Substitutions in a minibinder directed against human Mucin-6

The target was human Mucin-6 (MUC6), represented by this sequence: GHCSLEGGSFVTTFDARPYRFHGTCTYILLQSPQLPEDGALMAVYDKSGVSHSETSLVAVVYLSRQDKIVISQDEVVTNNGEAKWLPYKTRNITVFRQTSTHLQMATSFGLELVVQLRPIFQAYVTVGPQFRGQTRGLCGNFNGDTTDDFTTSMGIAEGTASLFVDSWRAGNCPAALERETDPCS

The starting minibinder had this sequence: GSAEEIRKLVEDAKKELEEARRLFEEAKRLAEEGNLEEAERLLTESILELLEAIWELREAARLAGDERLTEELERLAEELLKLIIEVERLYVEIEREE

Backbone model:
Amino acid sequence: GHCSLEGGSFVTTFDARPYRFHGTCTYILLQSPQLPEDGALMAVYDKSGVSHSETSLVAVVYLSRQDKIVISQDEVVTNNGEAKWLPYKTRNITVFRQTSTHLQMATSFGLELVVQLRPIFQAYVTVGPQFRGQTRGLCGNFNGDTTDDFTTSMGIAEGTASLFVDSWRAGNCPAALERETDPCS
Amino acid sequence: GSAEEIRKLVEDAKKELEEARRLFEEAKRLAEEGNLEEAERLLTESILELLEAIWELREAARLAGDERLTEELERLAEELLKLIIEVERLYVEIEREE
């Protein structure tokens, strides 16, 4: 299964359903019982400096009880807040530089993440067949049916990407209107 | 209808492809002149235009009710992905010179 986060805030689900959204929050990209230690993959979006999109991907986060691995647009990789030199390895996870422009997080549990750092920060998520029908989040449910890929965190299938995406916000992220009144710090 | 929506998506994709090609050629010229920062900026814009075009072609393919039309739209989208790879290759070459 493949899920992609491409420039312009474009997303393609594990079931190949394309959509686009504009938001400035951390979103749950993938949750699954196949991820150990209550693992989740998350995507961070912020205001964009490019002409074609209001928001863009700025970081990808793998979070579990053991690790909080952040791969950010500024090319700094941290685990639990500590900057790491690549390659680096935990029991189940290896993070390494694939090319001058790409980083890879390889795992023993069937998740692979490739992050393109330049020219545009993009992410590509690959999951093994054991994940089929057992995923939730922005990458959809991986059940072979695109009609319910917009299933919210409450289990309601939506017809629009915006309601679906908003339901997968992680933490306290103000609504778009509230962010327009929030000054930069 | 769907046919009108598909036609508009394809028309918009063509305009974006034309702009992406113009940006790519201008970036090549700037790189030859040593203006590497501006060349990189135009390459990035070219990729964004191509991504917009690809997503419009994919949406048109999803809306198509004809297998032949769907396959043709998806083939066009794949050709644009190959063009993105070419643009990215030049970006990497320029970046290495910096």

All structures and effects on binding were predicted by computation, and none was measured.

The first step combined W55→F in helix 2 of the binder with L81→W in helix 3, and was predicted to enhance affinity. W55 had lain across target residues F10, V11, T12, P18 and Y19, whereas the smaller phenylalanine rested mainly on F10 and P18. L81 had made no lasting contact, but tryptophan reached target E6. Either a better fit at 55 or the added contact at 81 could have been responsible. Both were kept, and this design became the template, the best so far and the basis for further substitution.

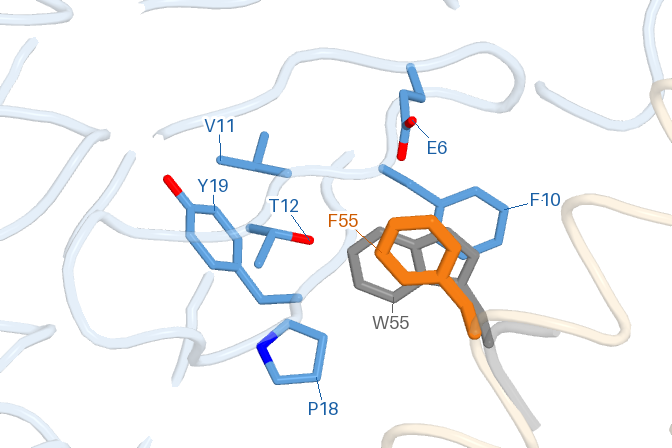
W55→F beside target E6, F10, V11, T12, P18 and Y19, with the old side chain in gray, the new one in orange and target residues in blue. Throughout, dashed lines are the polar contacts of just the one model drawn; some don't hold up in repeat predictions, and the text doesn't count them.

With W81→L and V92→I, the binder was predicted to hold the target about as tightly as before. Position 81 lost its contact with target E6, although binder L51 now lay against that residue. In helix 3, V92 had only grazed target S100 and T101, and the larger isoleucine settled against T101. These small changes may have offset one another, or each may have mattered little. The template was unchanged.

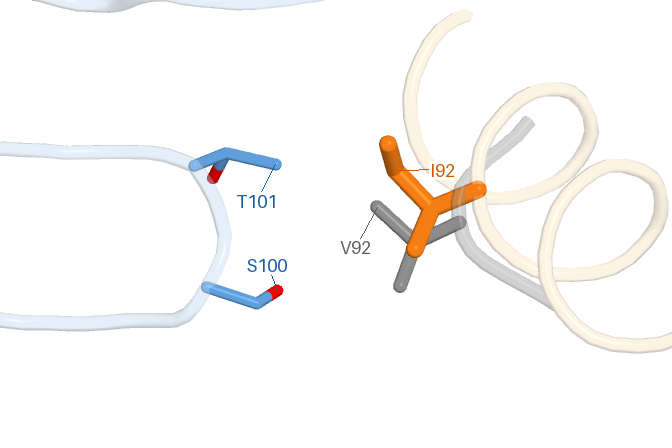
V92→I beside target S100 and T101.

The combination of W81→L, E95→L and R96→E appeared inconsequential for modelled binding. Leucine at 95 stayed against target R118 but could not form the glutamate's salt bridge, and E96 brushed target S100 where R96 had made no stable contact. Binder L51 again replaced W81 against target E6. Binder E49 lost its hydrogen bond to target H52, and binder E88 its contact with target P119. The salt bridge thus seemed dispensable in this combination, although the contacts did not explain why the losses were tolerated. None of the three was kept.

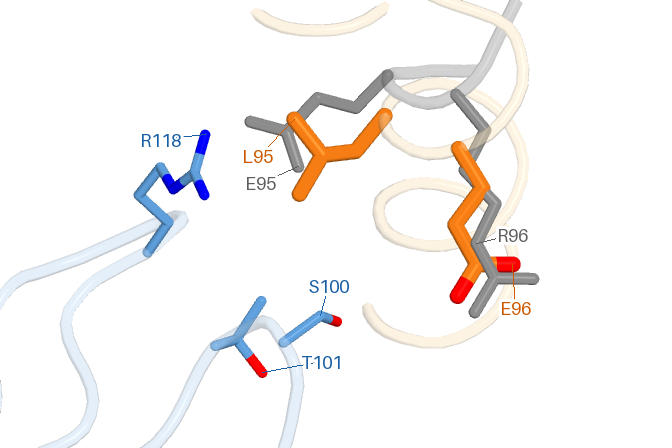
E95→L and R96→E beside target S100, T101 and R118.

For W81→L with E95→Y, predicted affinity was compromised. Tyrosine lay against target R118 and exchanged the salt bridge for a hydrogen bond, while target E6 again passed from binder W81 to L51. Binder I47 and E88 lost their packing against target P119, and binder E45 replaced E49 in packing against target H52. Since W81→L had been tolerated twice, the tyrosine was the likelier cause, perhaps because its bulky ring shifted the helices in a way that leucine had not. The pair was discarded.

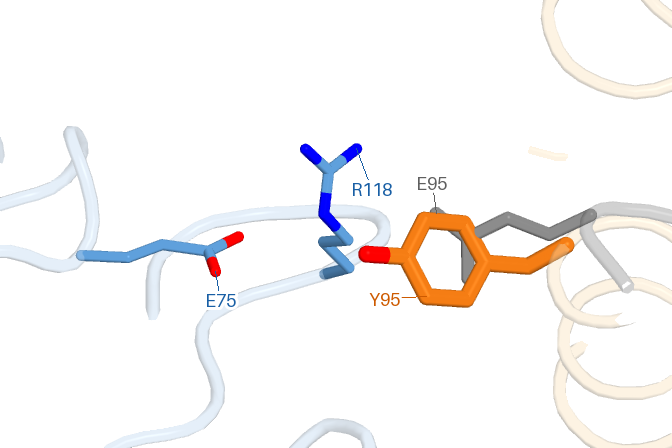
E95→Y beside target E75 and R118.

W81→R, made alone, improved computed affinity over the template. Tryptophan had simply rested against target E6, whereas the positively charged arginine formed a salt bridge with its carboxylate. Binder L51 also gained contact with E6, and binder R58 packed against target T12 and hydrogen-bonded to it. This acidic spot on the target strand therefore seemed better served by an opposite charge than by a hydrophobic surface. The design carrying R81 became the template.

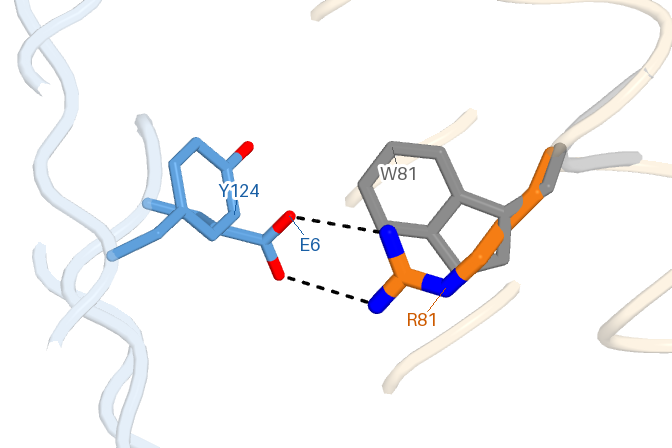
W81→R beside target E6 and Y124.

The next step, R81→L, was predicted to be affinity-reducing. The shorter, uncharged leucine made no lasting contact with the target, so the salt bridge to E6 disappeared, as did the contacts between binder R58 and target T12. This supported a role for arginine in both pairing charges and steadying the nearby interface. R81 was retained.

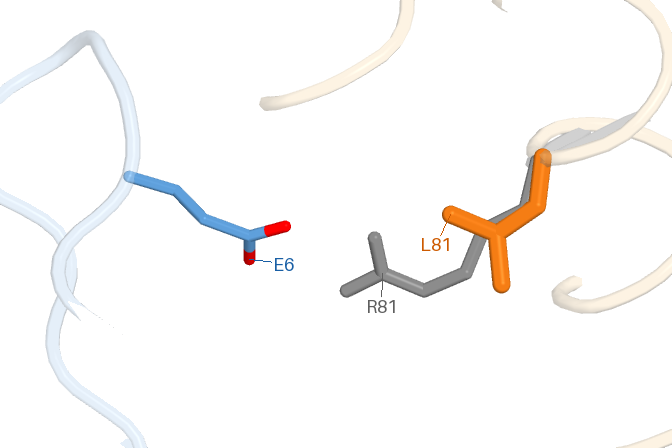
R81→L beside target E6.

With R41→Y, T44→M and R81→L, the binder was expected to bind less tightly. In helix 2, tyrosine just reached target S51, where R41 had had no regular partner. T44 had sat against target I120, but methionine only skimmed V50, P119 and I120 in the target loops. Binder E45 gained hydrogen bonds to target H52 and the backbone of S51, while the salt bridge to target E6 and the contacts of binder R58 with target T12 were lost. R81→L alone could have accounted for the decline, and its companions evidently did not make up for it. The template stood.

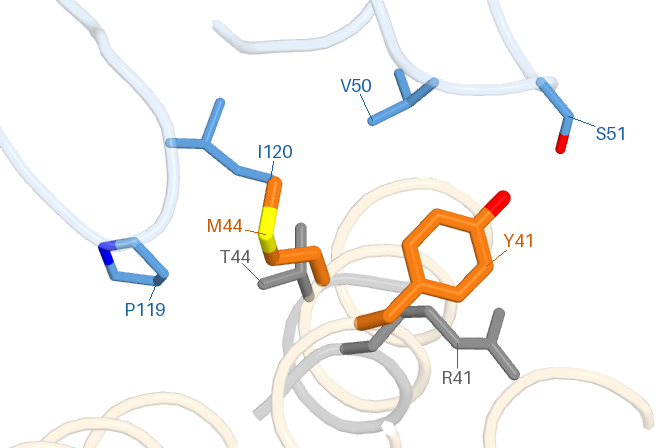
T44→M and R41→Y beside target V50, S51, P119 and I120.

R81→L together with I84→F appeared severely detrimental to predicted binding. The binder could no longer be placed reliably on the target, so no new contacts could be assigned. In the template, R81 had paired with target E6, while I84 in helix 3 had made no persistent contact. The loss exceeded that from R81→L alone, suggesting that an aromatic ring at 84 disturbed the binder's own packing or its approach to the target. Neither substitution was carried forward.

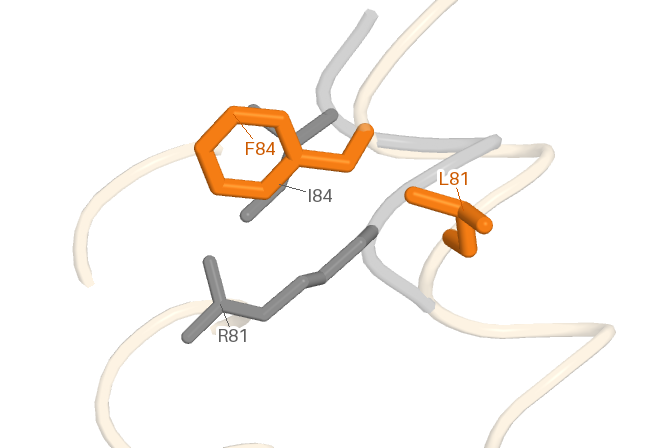
R81→L and I84→F, with the old binder superimposed on the new pose and no target residue near enough to be drawn.

For R81→L with I84→L, modelled affinity was heavily compromised. The contacts lost were those seen with R81→L alone, namely the salt bridge to target E6 and the hold of binder R58 on target T12. Neither isoleucine nor leucine at 84 engaged the target consistently, so the contacts did not explain the larger decline. The β-branched shape of isoleucine may have mattered for how the binder's helices fitted together. The template was kept.

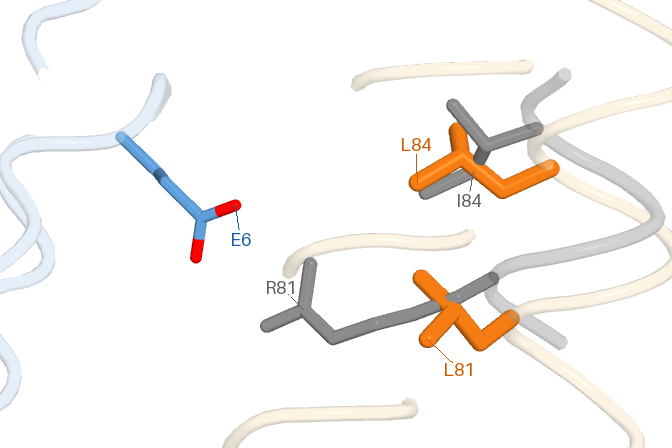
R81→L and I84→L beside target E6.

T44→I with R81→L diminished computed affinity relative to the template. Isoleucine lay against target I120 as threonine had, and binder E45 gained contact with target H52. Position 81 lost its salt bridge to target E6, and binder R58 left target T12 to pair with E6 instead. Binder R62 also moved away from the like-charged target R17. Neither adjustment seemed sufficient to replace R81, and the more hydrophobic residue at 44 showed no clear benefit. The pair was set aside.

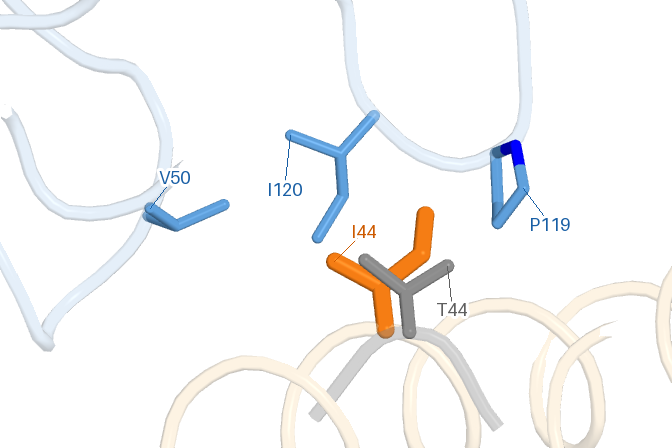
T44→I beside target V50, P119 and I120.

The adjacent helix 2 substitutions R58→S and E59→F were predicted to be affinity-enhancing. Serine gave up the arginine's hydrogen bond and packing with target T12 and lay against target P18. E59 had only grazed P18, but phenylalanine covered target F10, P18 and Y19, a patch of rings well suited to an aromatic partner. Binder R62 gained contact with target R17 and P18, while binder L48, L51 and F55 drew away from target H52, F10 and Y19, respectively. Burial of the patch plausibly drove the gain, perhaps with serine making room, but the two effects were not separated. Both substitutions entered the template.

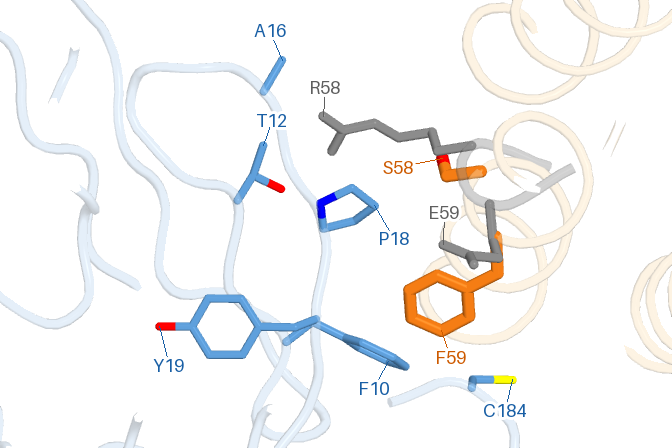
E59→F and R58→S beside target residues including F10, T12, P18 and Y19.

With S58→L and Y91→S, the modelled binder appeared to bind about as tightly as the template. Leucine touched target P18 as serine had. Y91 in helix 3 had spanned target R118 and P119, and serine kept only P119. Meanwhile, binder L48, L51 and E88 gained contact with target H52, F10 and P119, respectively. Both positions seemed to tolerate a change in size, although a gain at one could have masked a loss at the other. The template was unchanged.

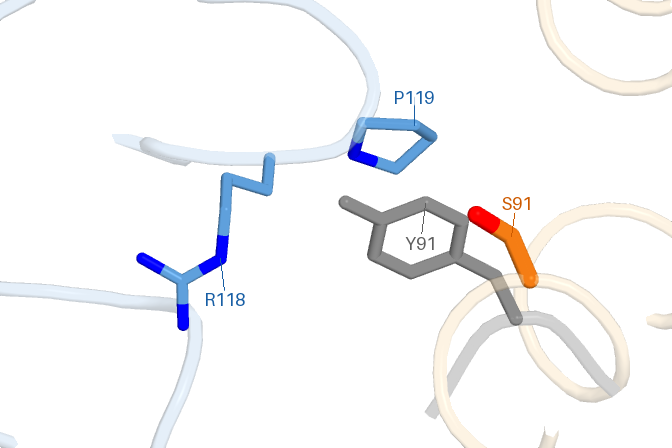
Y91→S beside target R118 and P119.

E49→H appeared strongly detrimental to computed binding. In helix 2, E49 had rested against target H52 and hydrogen-bonded to it, and with histidine in its place no dependable arrangement of the complex emerged. A flexible carboxylate probably suited this target histidine much better than a second imidazole ring did. The hydrogen bond was unlikely to be the whole explanation, since it had vanished without penalty in the third step, so charge or shape may also have mattered. E49 was retained.

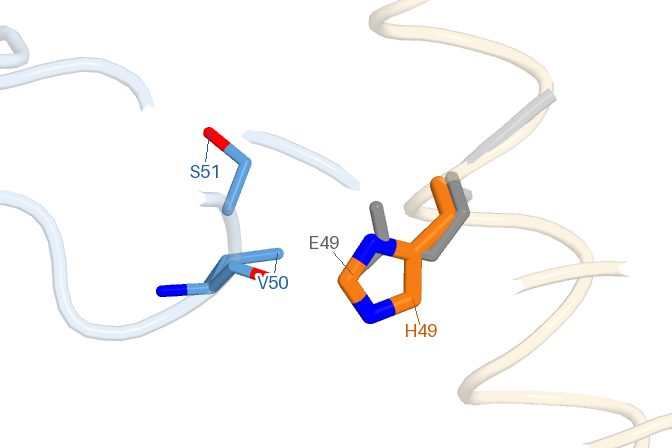
E49→H beside target V50 and S51, with the old binder superimposed on the new pose.

For S58→K, F59→E and R81→L together, predicted affinity was greatly compromised. Lysine kept contact with target P18, hydrogen-bonded to target T12 and formed a salt bridge with target E6, which position 81 had released. Glutamate at 59, however, scarcely reached target P18 and left F10 and Y19. Binder L48, L51 and F55 recovered their earlier contacts, but binder R62 lost target R17 and P18, and binder Y91 lost target R118. The lysine's polar contacts apparently could not compensate for removing both F59 and R81, and the variant was discarded.

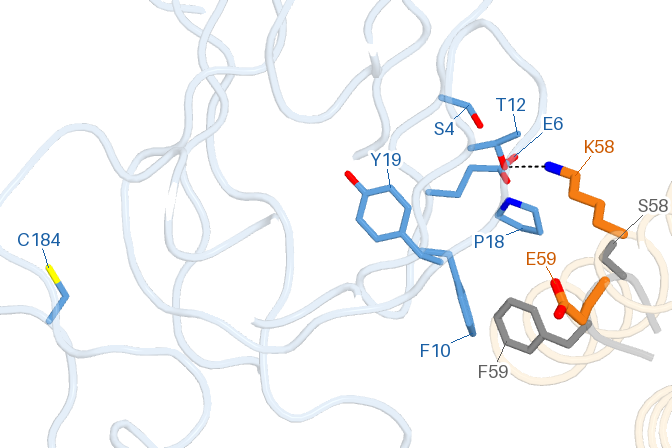
S58→K and F59→E beside target residues including E6, F10, T12, P18 and Y19.

The best design overall came from the eleventh step. It differed from the start by W55→F, R58→S, E59→F and L81→R, was predicted to bind far better, and had a confidently modelled interface. Its sequence was: GSAEEIRKLVEDAKKELEEARRLFEEAKRLAEEGNLEEAERLLTESILELLEAIFELSFAARLAGDERLTEELERLAEELRKLIIEVERLYVEIEREE

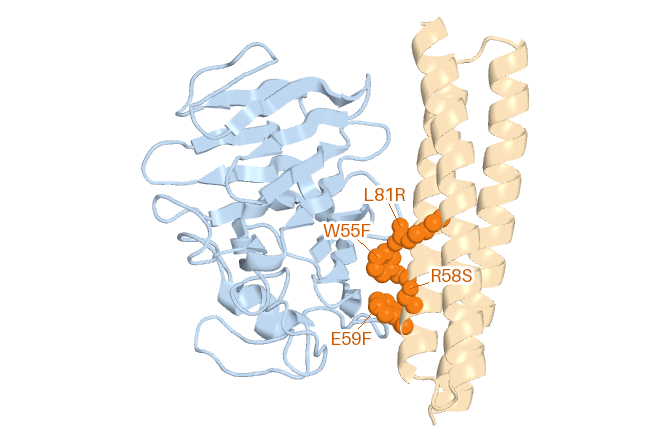
The whole final complex, with the target in pale blue, the binder in pale orange and side chains that differ from the start as orange spheres.

Taken together, the predictions favored a binder with a hydrophobic face flanked by matched charges. Phenylalanines at binder positions 55 and 59 suited the target patch of F10, P18 and Y19, with an uncharged residue at 58, although each arrived alongside another substitution. Binder T44, I47, L48 and L51 continued this face across target I120, P119, V50 and G7. The clearest preferences, each tested alone, were for arginine at 81 opposite target E6 and for glutamate over histidine at 49 opposite target H52. Binder glutamates 45, 52, 88 and 95 met target S51, R20, Q116 and R118, respectively, although only 95 was varied.

Binder positions 91, 92 and 96 appeared more permissive in the combinations tried, and 95 tolerated leucine. The predictions disfavored giving up R81, placing histidine at 49 and, less certainly, putting tyrosine at 95 or returning glutamate to 59. They also argued for preserving binder I84, since both variants that replaced it fared worse than the accompanying loss of R81 could explain, even though it made no lasting contact with the target.